# Side-chain changes in a minibinder against a Bacillaceae DUF4183 domain-containing protein

Target sequence: MNNNFCYCPPVPPTPPPPSNVLKAETSQYTAISDGVKTVYTNQDKVPEYSTSDILNPNDVSYINLFINGILQPATIYNVQPGSLQLLVDQSDIPRNGVPIILQFIKILSN

Starting minibinder: GSITQIKVGNYSLFADEDKNLMSVIDEKTGTFFLILEKDGKLYLLVTPISGSSTAELYPLTKEELKEKVEELFKDNPELAEEIKKLIS

Predicted starting complex, target first:
Amino acid sequence: MNNNFCYCPPVPPTPPPPSNVLKAETSQYTAISDGVKTVYTNQDKVPEYSTSDILNPNDVSYINLFINGILQPATIYNVQPGSLQLLVDQSDIPRNGVPIILQFIKILSN
Amino acid sequence: GSITQIKVGNYSLFADEDKNLMSVIDEKTGTFFLILEKDGKLYLLVTPISGSSTAELYPLTKEELKEKVEELFKDNPELAEEIKKLIS
């Protein structure tokens, strides 16, 4: 019955009324696998496909890792400021040319 | 493990039940719908992956999440049912 408010799709930027939704800002670090490395740093950043370095996990609300566009479980990687380590066996290292994407999510709270 | 990959129209569902992962991508818009758990609470994250942008995070109970899924994917009832099965 309340679908009419949901139906303000691709309409000009009218701020939504207050709701139980939380707004967040995202940023992205992108690197390309060489088929062998398991540790990625800010020096591996592809600037054209990145909007940030590898951020401090304590400064963001959530972190997603995508390998070849596929979301990865948090148990197979570790993030520190400027460093991403894949916790995978050699047989599971992403193949050469595969994109490695960290998405950083910062919830905007008031 | 128990991997589910389903394509319905422009949507692609990927789930790995052993790792408790579920995502849906609207390939027409590049929008991801992710189910996250943090501190024992469930969230639906709706986000593009296109550099810096704005995303929405919905804190929902499991039943509210099922209702939200039915609303979001009402034009694709097969997809909605598959997602609801995975929420269990």
């Amino acid at each position: 019955m309340n679908n009419n408010f949901c139906y303000c799709p691709p309409v000009p930027p009218t701020p939504p009324p207050p709701s139980n939704v939380l707004k967040a800002e995202t940023s992205q670090y992108t690197a390309i696998s060489d088929g062998v490395k398991t540790v990625y740093t800010n020096q591996d950043k592809v600037p054209e496909y990145s909007t940030s370095d590898i951020l401090n996990p304590n400064d963001v609300s959530y972190i997603n890792l995508f390998i070849n566009g596929i979301l990865q479980p948090a148990t197979i990687y570790n993030v520190q400021p400027g460093s991403l380590q894949l916790l995978v066996d050699q047989s599971d290292i992403p193949r050469n040319g595969v994109p490695i994407i960290l998405q950083f999510i910062k919830i905007l709270s008031n | 493990g128990s991997i589910t990959q389903i394509k319905v129209g422009n949507y692609s569902l990927f789930a790995d039940e052993d790792k408790n992962l579920m995502s849906v991508i609207d390939e027409k818009t590049g929008t991801f719908f992710l189910i996250l758990e943090k501190d024992g609470k469930l969230y639906l994250l709706v986000t593009p992956i296109s550099g810096s942008s704005t995303a929405e995070l919905y804190p929902l109970t499991k039943e509210e999440l099922k209702e939200k899924v039915e609303e979001l994917f009402k034009d694709n009832p097969e997809l909605a049912e598959e997602i609801k099965k995975l929420i269990s």

All structures and effects described here came from computer prediction, and none was measured.

## The sheet face and the edge strand

Round 1 made F14I/F32R, and computed binding went down. The binder's Phe14, in strand 2, had packed on target Ile70, and isoleucine reached Leu71 too. In strand 4, Arg32 kept the phenylalanine's contact with target Phe66 and added Gln103, but placing a charge against that ring may have been costly. The pose also shifted, and binder Thr47 lost its hydrogen bond to Gln103. The starting design remained the incumbent.

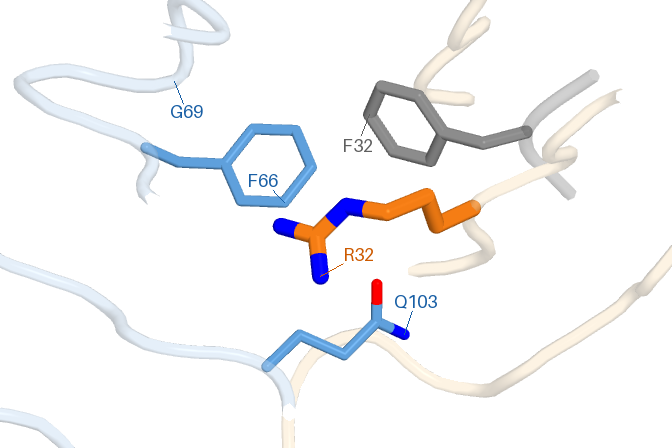
F32R near target Phe66, Gly69 and Gln103, with the old side chain in gray, the new one in orange and target residues in blue. Only one of the repeated predictions is pictured each time, with dashes for its possible hydrogen bonds; a bond that most other predictions lack is treated as absent in the text.

Round 2 tried V46E/E56Y, which was expected to give a much stronger binder. Binder position 46 had no steady target contact before or after. On strand 6, which paired with the target's backbone, Glu56 had touched target Val21 and formed a salt bridge with Lys23. Tyr56 packed on both, suggesting that a broad ring suited these side chains better than a charge did. The binder also shifted away from target Pro73, bringing its Leu21 onto Tyr62 and its Ile25 onto Phe66. Credit could not be divided, and both changes entered the new incumbent.

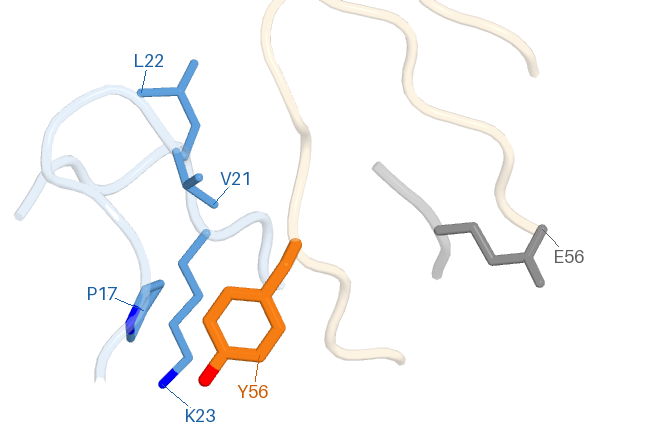
E56Y near target Pro17, Val21, Leu22 and Lys23, with the old binder laid onto the new pose.

With T4I/L21V in round 3, computed binding fell sharply. Binder position 4 made no steady target contact either way. In strand 3, Val21 still met target Tyr62, though the shorter side chain may have covered the ring less well than leucine. Binder Phe32 also lost target Phe66. The pair was dropped.

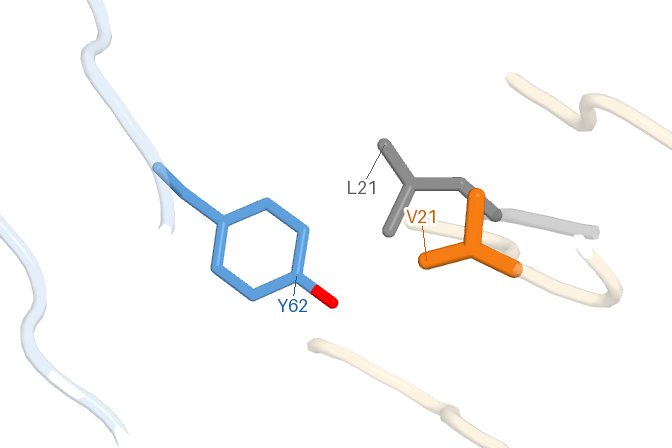
L21V beside target Tyr62.

The E27Y/F32I/I49F variant of round 4 was expected to be a far weaker binder. The binder's Phe32 had spanned target Asn64, Phe66 and Ile105, whereas isoleucine reached only Phe66, a plausible source of the loss. In the binder's loops, Tyr27 packed on target Ile70, which glutamate had only grazed, and Phe49 kept the isoleucine's contact with Phe66. The incumbent stayed.

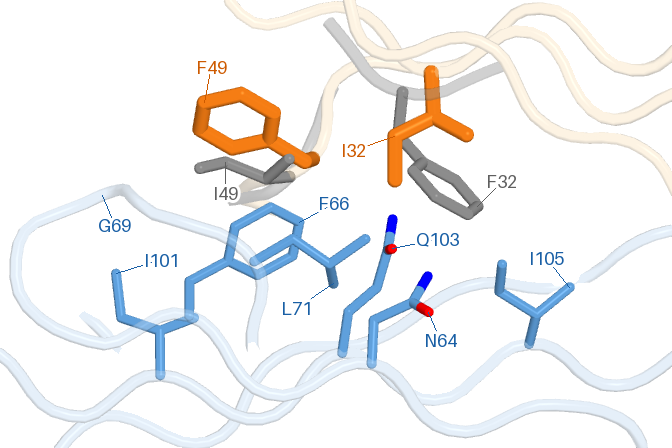
F32I and I49F among target Asn64, Phe66, Gly69, Leu71, Ile101, Gln103 and Ile105.

Round 5 combined K41T/Y43I/S53N and was expected to hurt badly. The variant could not be placed reliably on the target, so only the old contacts offered clues. Binder Lys41 had rested on target Asn20, and Ser53 had hydrogen-bonded to Thr26 within the strand pairing. Binder Tyr43 had packed on Leu22 while hydrogen-bonding to the Asn20 backbone, a double role that isoleucine's side chain cannot fill. None of the changes was kept.

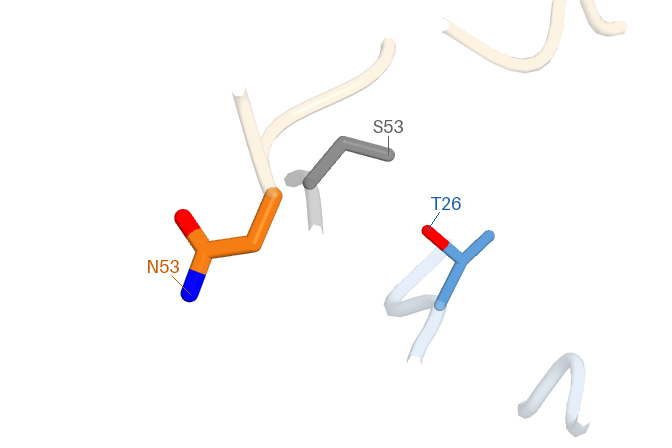
S53N beside target Thr26, with the variant laid onto the earlier design's pose.

## Around target Phe66 and Leu22

Computed binding dropped in round 6 with I25V/K38H/I49M. Shortening the binder's Ile25 to valine exchanged target Phe66 for Leu71, and binder Phe32 lost Phe66 as well. His38 and Met49 kept their predecessors' contacts with target Leu22 and Phe66, respectively. Thinner coverage of the Phe66 ring may explain the result, and the variant was set aside.

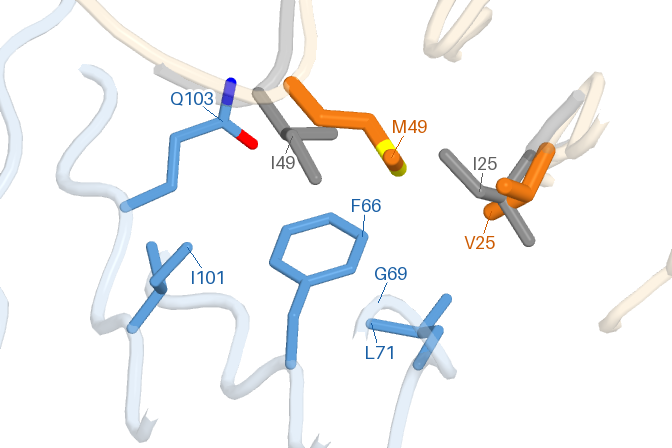
I49M and I25V near target Phe66, Gly69, Leu71, Ile101 and Gln103.

Round 7, F32Y/L57K, sent computed binding steeply down and yielded no trustworthy pose. Tyrosine added a hydroxyl to the binder ring that had lain on target Asn64, Phe66 and Ile105. Lysine put a charge where binder Leu57 had packed on target Leu22 and Ala24. Either could have upset a largely nonpolar contact, and both were discarded.

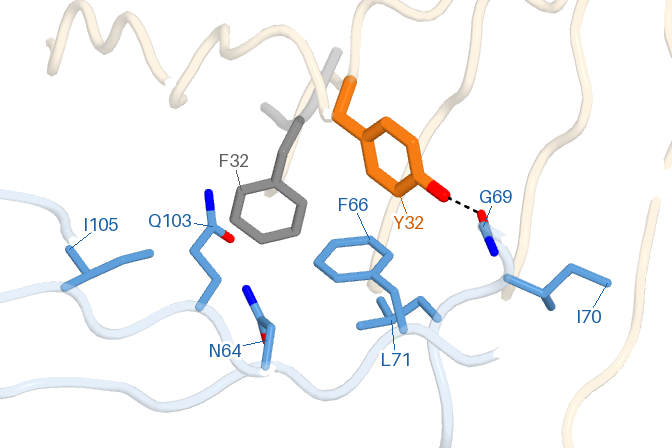
F32Y among target Asn64, Phe66, Gly69, Ile70, Leu71, Gln103 and Ile105.

In round 8, I25H/E27V/T54I was expected to weaken binding greatly. Binder His25 kept target Phe66 and added Leu71, Val27 only brushed Ile70, and Ile54 lay on Lys23 as threonine had. These contacts did little to explain the loss, although a polar imidazole may have suited Phe66 and Leu71 poorly. The incumbent was retained.

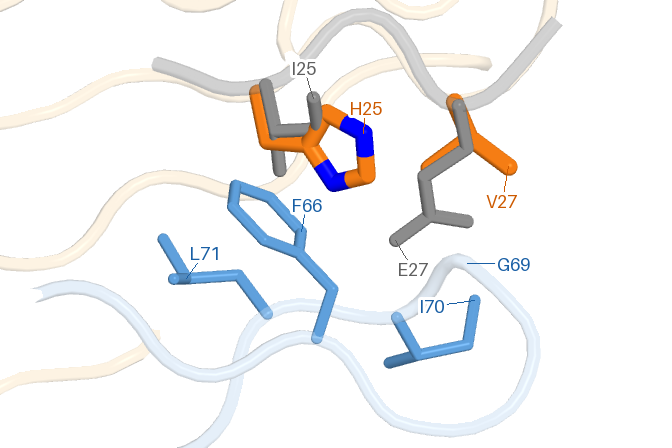
I25H and E27V near target Phe66, Gly69, Ile70 and Leu71.

L36I/K41M/P48V followed in round 9, and computed binding went far down. Binder Ile36 still packed on target Tyr62 and Ile107, and Met41 still met Asn20. In strand 5, Val48 lost the backbone hydrogen bond that proline had made to target Gln103, while binder Phe32 slipped off Ile105. Altered strand geometry was one possible cause. Nothing was carried forward.

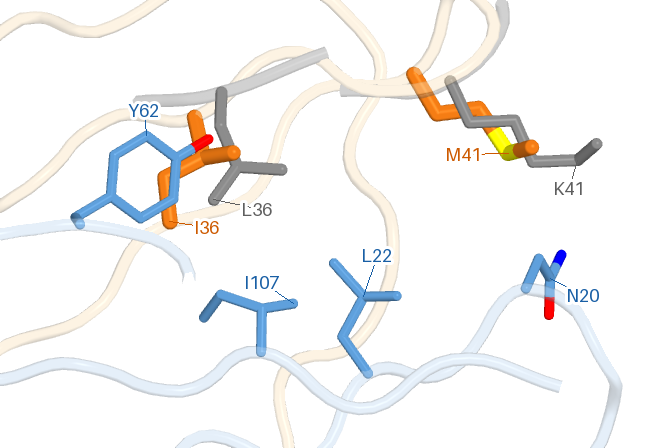
L36I and K41M near target Asn20, Leu22, Tyr62 and Ile107.

Round 10 introduced F14H/L36Y/Y58R, expected to produce a much weaker binder. Binder His14 gave up the phenylalanine's packing on target Leu71, and Arg58 scarcely reached Val21, where tyrosine had packed. The bulkier Tyr36 kept target Ile107 but traded Tyr62 for Leu22. Binder Ser23 gained a hydrogen bond to Tyr62, yet Ile25 and Phe32 both left Phe66. Lost nonpolar packing probably outweighed that gain, and the incumbent stood.

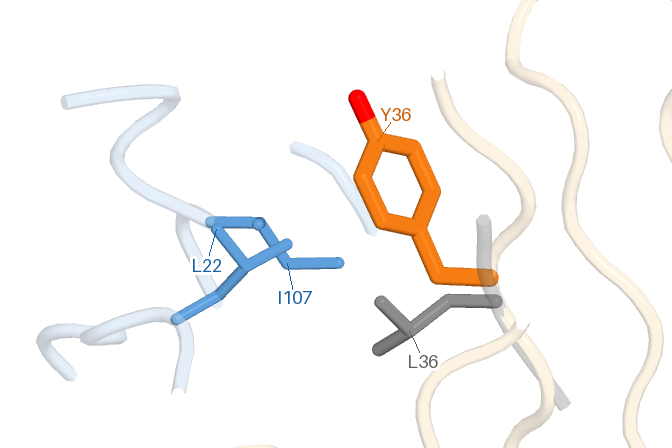
L36Y near target Leu22 and Ile107, with the old binder laid onto the new pose.

## The loop beside target Gln28 and the neighbouring strands

For G51L/Y56W in round 11, computed binding was much lower. The binder's loop residue Gly51 had only skimmed the target, while leucine packed on target Tyr49 and made a backbone hydrogen bond to Thr51. Trp56 kept target Val21 and Lys23 and reached Pro17. However, binder Leu36 lost Tyr62 and Thr47 lost Thr26, so the added bulk may have disturbed the fit elsewhere. Neither change was adopted.

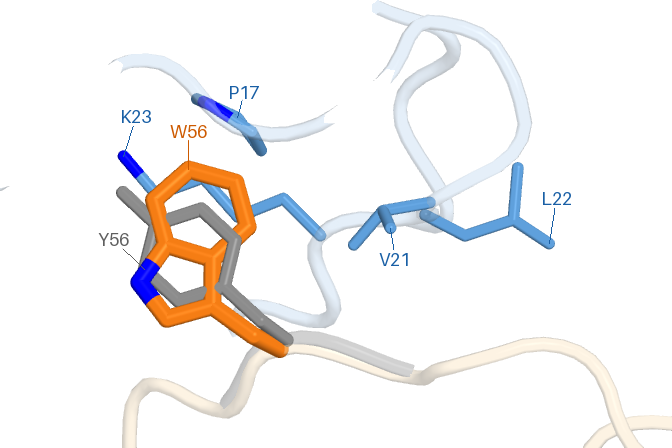
Y56W near target Pro17, Val21, Leu22 and Lys23.

Round 12 tested L21V/F32L/S50G, which was expected to hurt. Binder Val21 again held target Tyr62, and position 50 stayed at the fringe of Gln28. Leu32 made only glancing contacts and none with target Phe66, again suggesting that an aliphatic side chain could not replace the flat ring. Binder Leu34 took up target Ile105 as Leu45 lost it. The incumbent was unchanged.

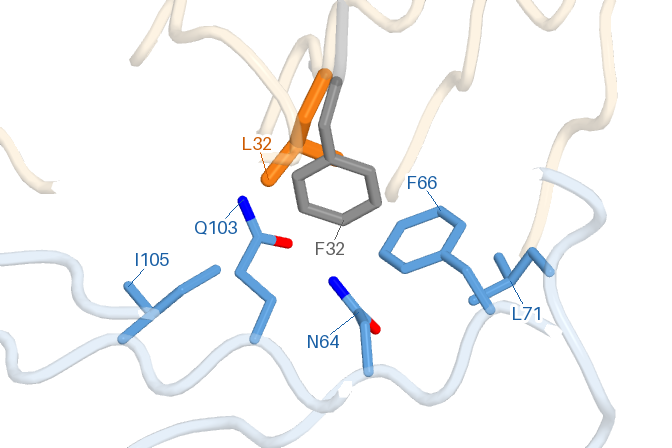
F32L among target Asn64, Phe66, Leu71, Gln103 and Ile105.

A far weaker binder was expected from P48L/S52Q/Y58W in round 13. Binder Leu48 lacked the proline's backbone hydrogen bond to target Gln103. Gln52 kept target Thr51 but lost the serine's contact with Ser27, and Trp58 packed on Val21 like tyrosine. Both replacements of Pro48 had now accompanied large losses, perhaps because its rigidity shaped the adjoining loop. The set was dropped.

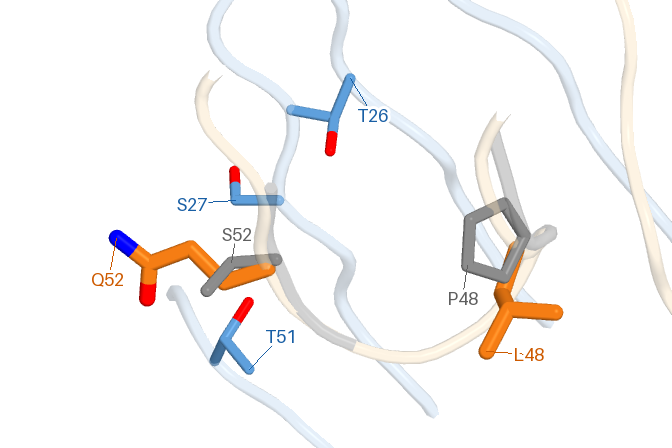
S52Q and P48L near target Thr26, Ser27 and Thr51.

Round 14 brought F14I/K41N/S50N, and computed binding went up. Binder Ile14 kept the phenylalanine's contact with target Leu71, Asn41 eased away from Asn20, and Asn50, like serine, hardly met Gln28. Elsewhere, binder Ile25 gained Leu71 and Gln5 gained Pro73, which may have helped. Pro48's hydrogen bond and Thr47's packing on target Thr26 disappeared, so neither seemed essential. F14I had also been in round 1, a reminder that a combined result says little about one change. This variant became the incumbent.

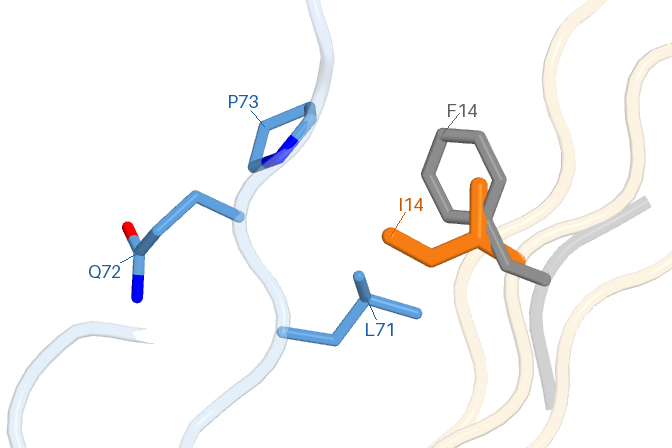
F14I near target Leu71, Gln72 and Pro73.

## Around target Tyr62

L21K/N41K/Y58P, in round 15, was expected to hurt severely, and no dependable pose emerged. Lysine put a charge where binder Leu21 had packed on target Tyr62. Proline removed the binder ring that had covered target Val21 and may have distorted strand 6. Restoring Lys41, which earlier incumbents had carried, seemed the least likely cause. All were discarded.

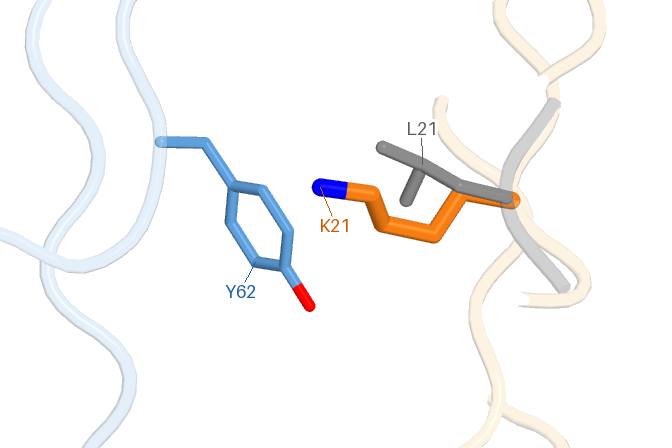
L21K beside target Tyr62, with the variant laid onto the earlier design's pose.

Round 16 made L21I/K38R/G51K, expected to give a stronger binder. Binder Ile21 stayed on target Tyr62, preserving leucine's size and nonpolar character. Arg38 packed on target Leu22 as lysine had, and its guanidinium added a hydrogen bond to Tyr62, a plausible gain. Lys51 made little contact itself, but nearby binder Ile49 gained target Ile101, Asn50 made a backbone hydrogen bond to Gln28, and Thr47 regained Thr26. The changes passed together into the incumbent.

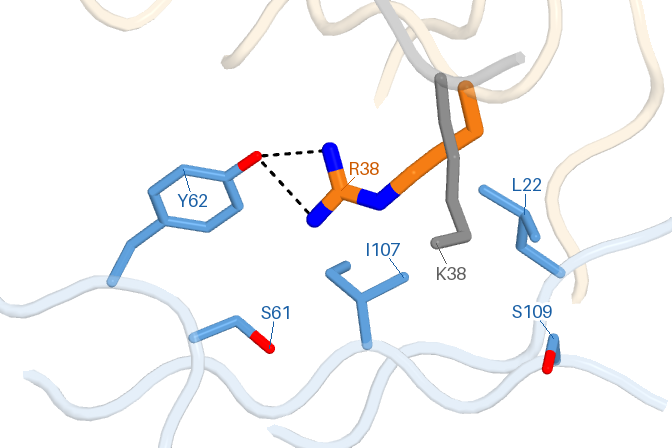
K38R near target Leu22, Ser61, Tyr62, Ile107 and Ser109.

R38Y/N50D/Y58I left computed binding essentially level in round 17. Binder Tyr38 kept target Leu22 and hydrogen-bonded to Ser109 in place of Tyr62, possibly an even trade. Asp50 preserved the backbone hydrogen bond to target Gln28. Ile58 made only slight contact with target Val21, suggesting that a ring there was dispensable. The incumbent was kept.

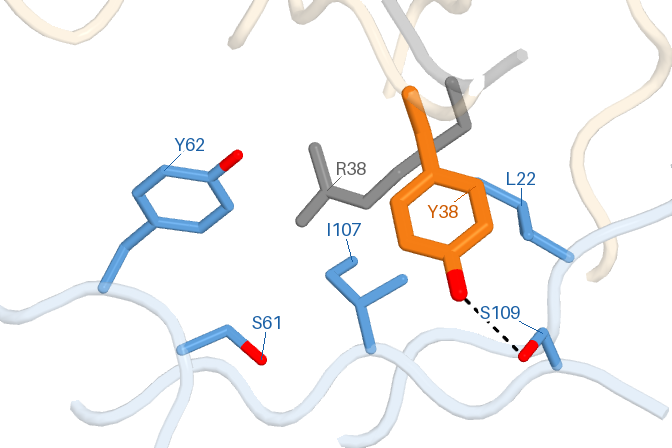
R38Y near target Leu22, Ser61, Tyr62, Ile107 and Ser109.

## What the target wants from a binder

The best design came from round 16 and carried F14I/L21I/K38R/K41N/V46E/S50N/G51K/E56Y. Its interface was modelled with confidence, and it was expected to be a much stronger binder than the start.

Final sequence: GSITQIKVGNYSLIADEDKNIMSVIDEKTGTFFLILERDGNLYLLETPINKSSTAYLYPLTKEELKEKVEELFKDNPELAEEIKKLIS

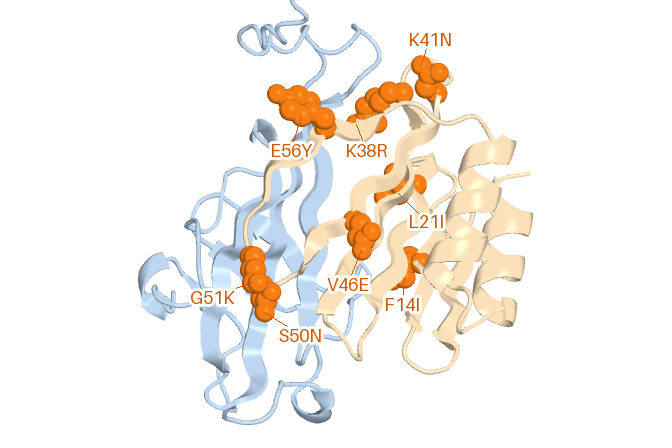
The whole final complex, with the target in pale blue, the binder in pale orange and side chains that differ from the start as orange spheres.

The predictions favored an edge strand in which binder Ser53, Ala55 and Leu57 paired with the backbone of target Thr26, Ala24 and Leu22. Alongside it, they favored tyrosine at binder position 56, lying across target Val21 and Lys23, and retained Tyr43, which joined packing on Leu22 to a hydrogen bond with the Asn20 backbone.

Across the sheet, they favored nonpolar binder side chains of matched size: Phe32 over target Asn64, Phe66 and Ile105, Ile25 and Ile49 around Phe66, Ile14 on Leu71, Leu45 on Ala24 and Ile105, and leucine or isoleucine at position 21 on Tyr62. Binder position 38 accepted arginine or tyrosine, each able to pack on target Leu22 and hydrogen-bond nearby. Position 58 tolerated isoleucine, and position 50 several polar residues.

The predictions disfavored designs that replaced binder Phe32, Leu36 or Pro48, shortened positions 21 or 25, put polar or charged groups at 21, 25 or 57, or combined Leu51 with Trp56. Because every round made several changes at once, these preferences remained inferences about individual positions.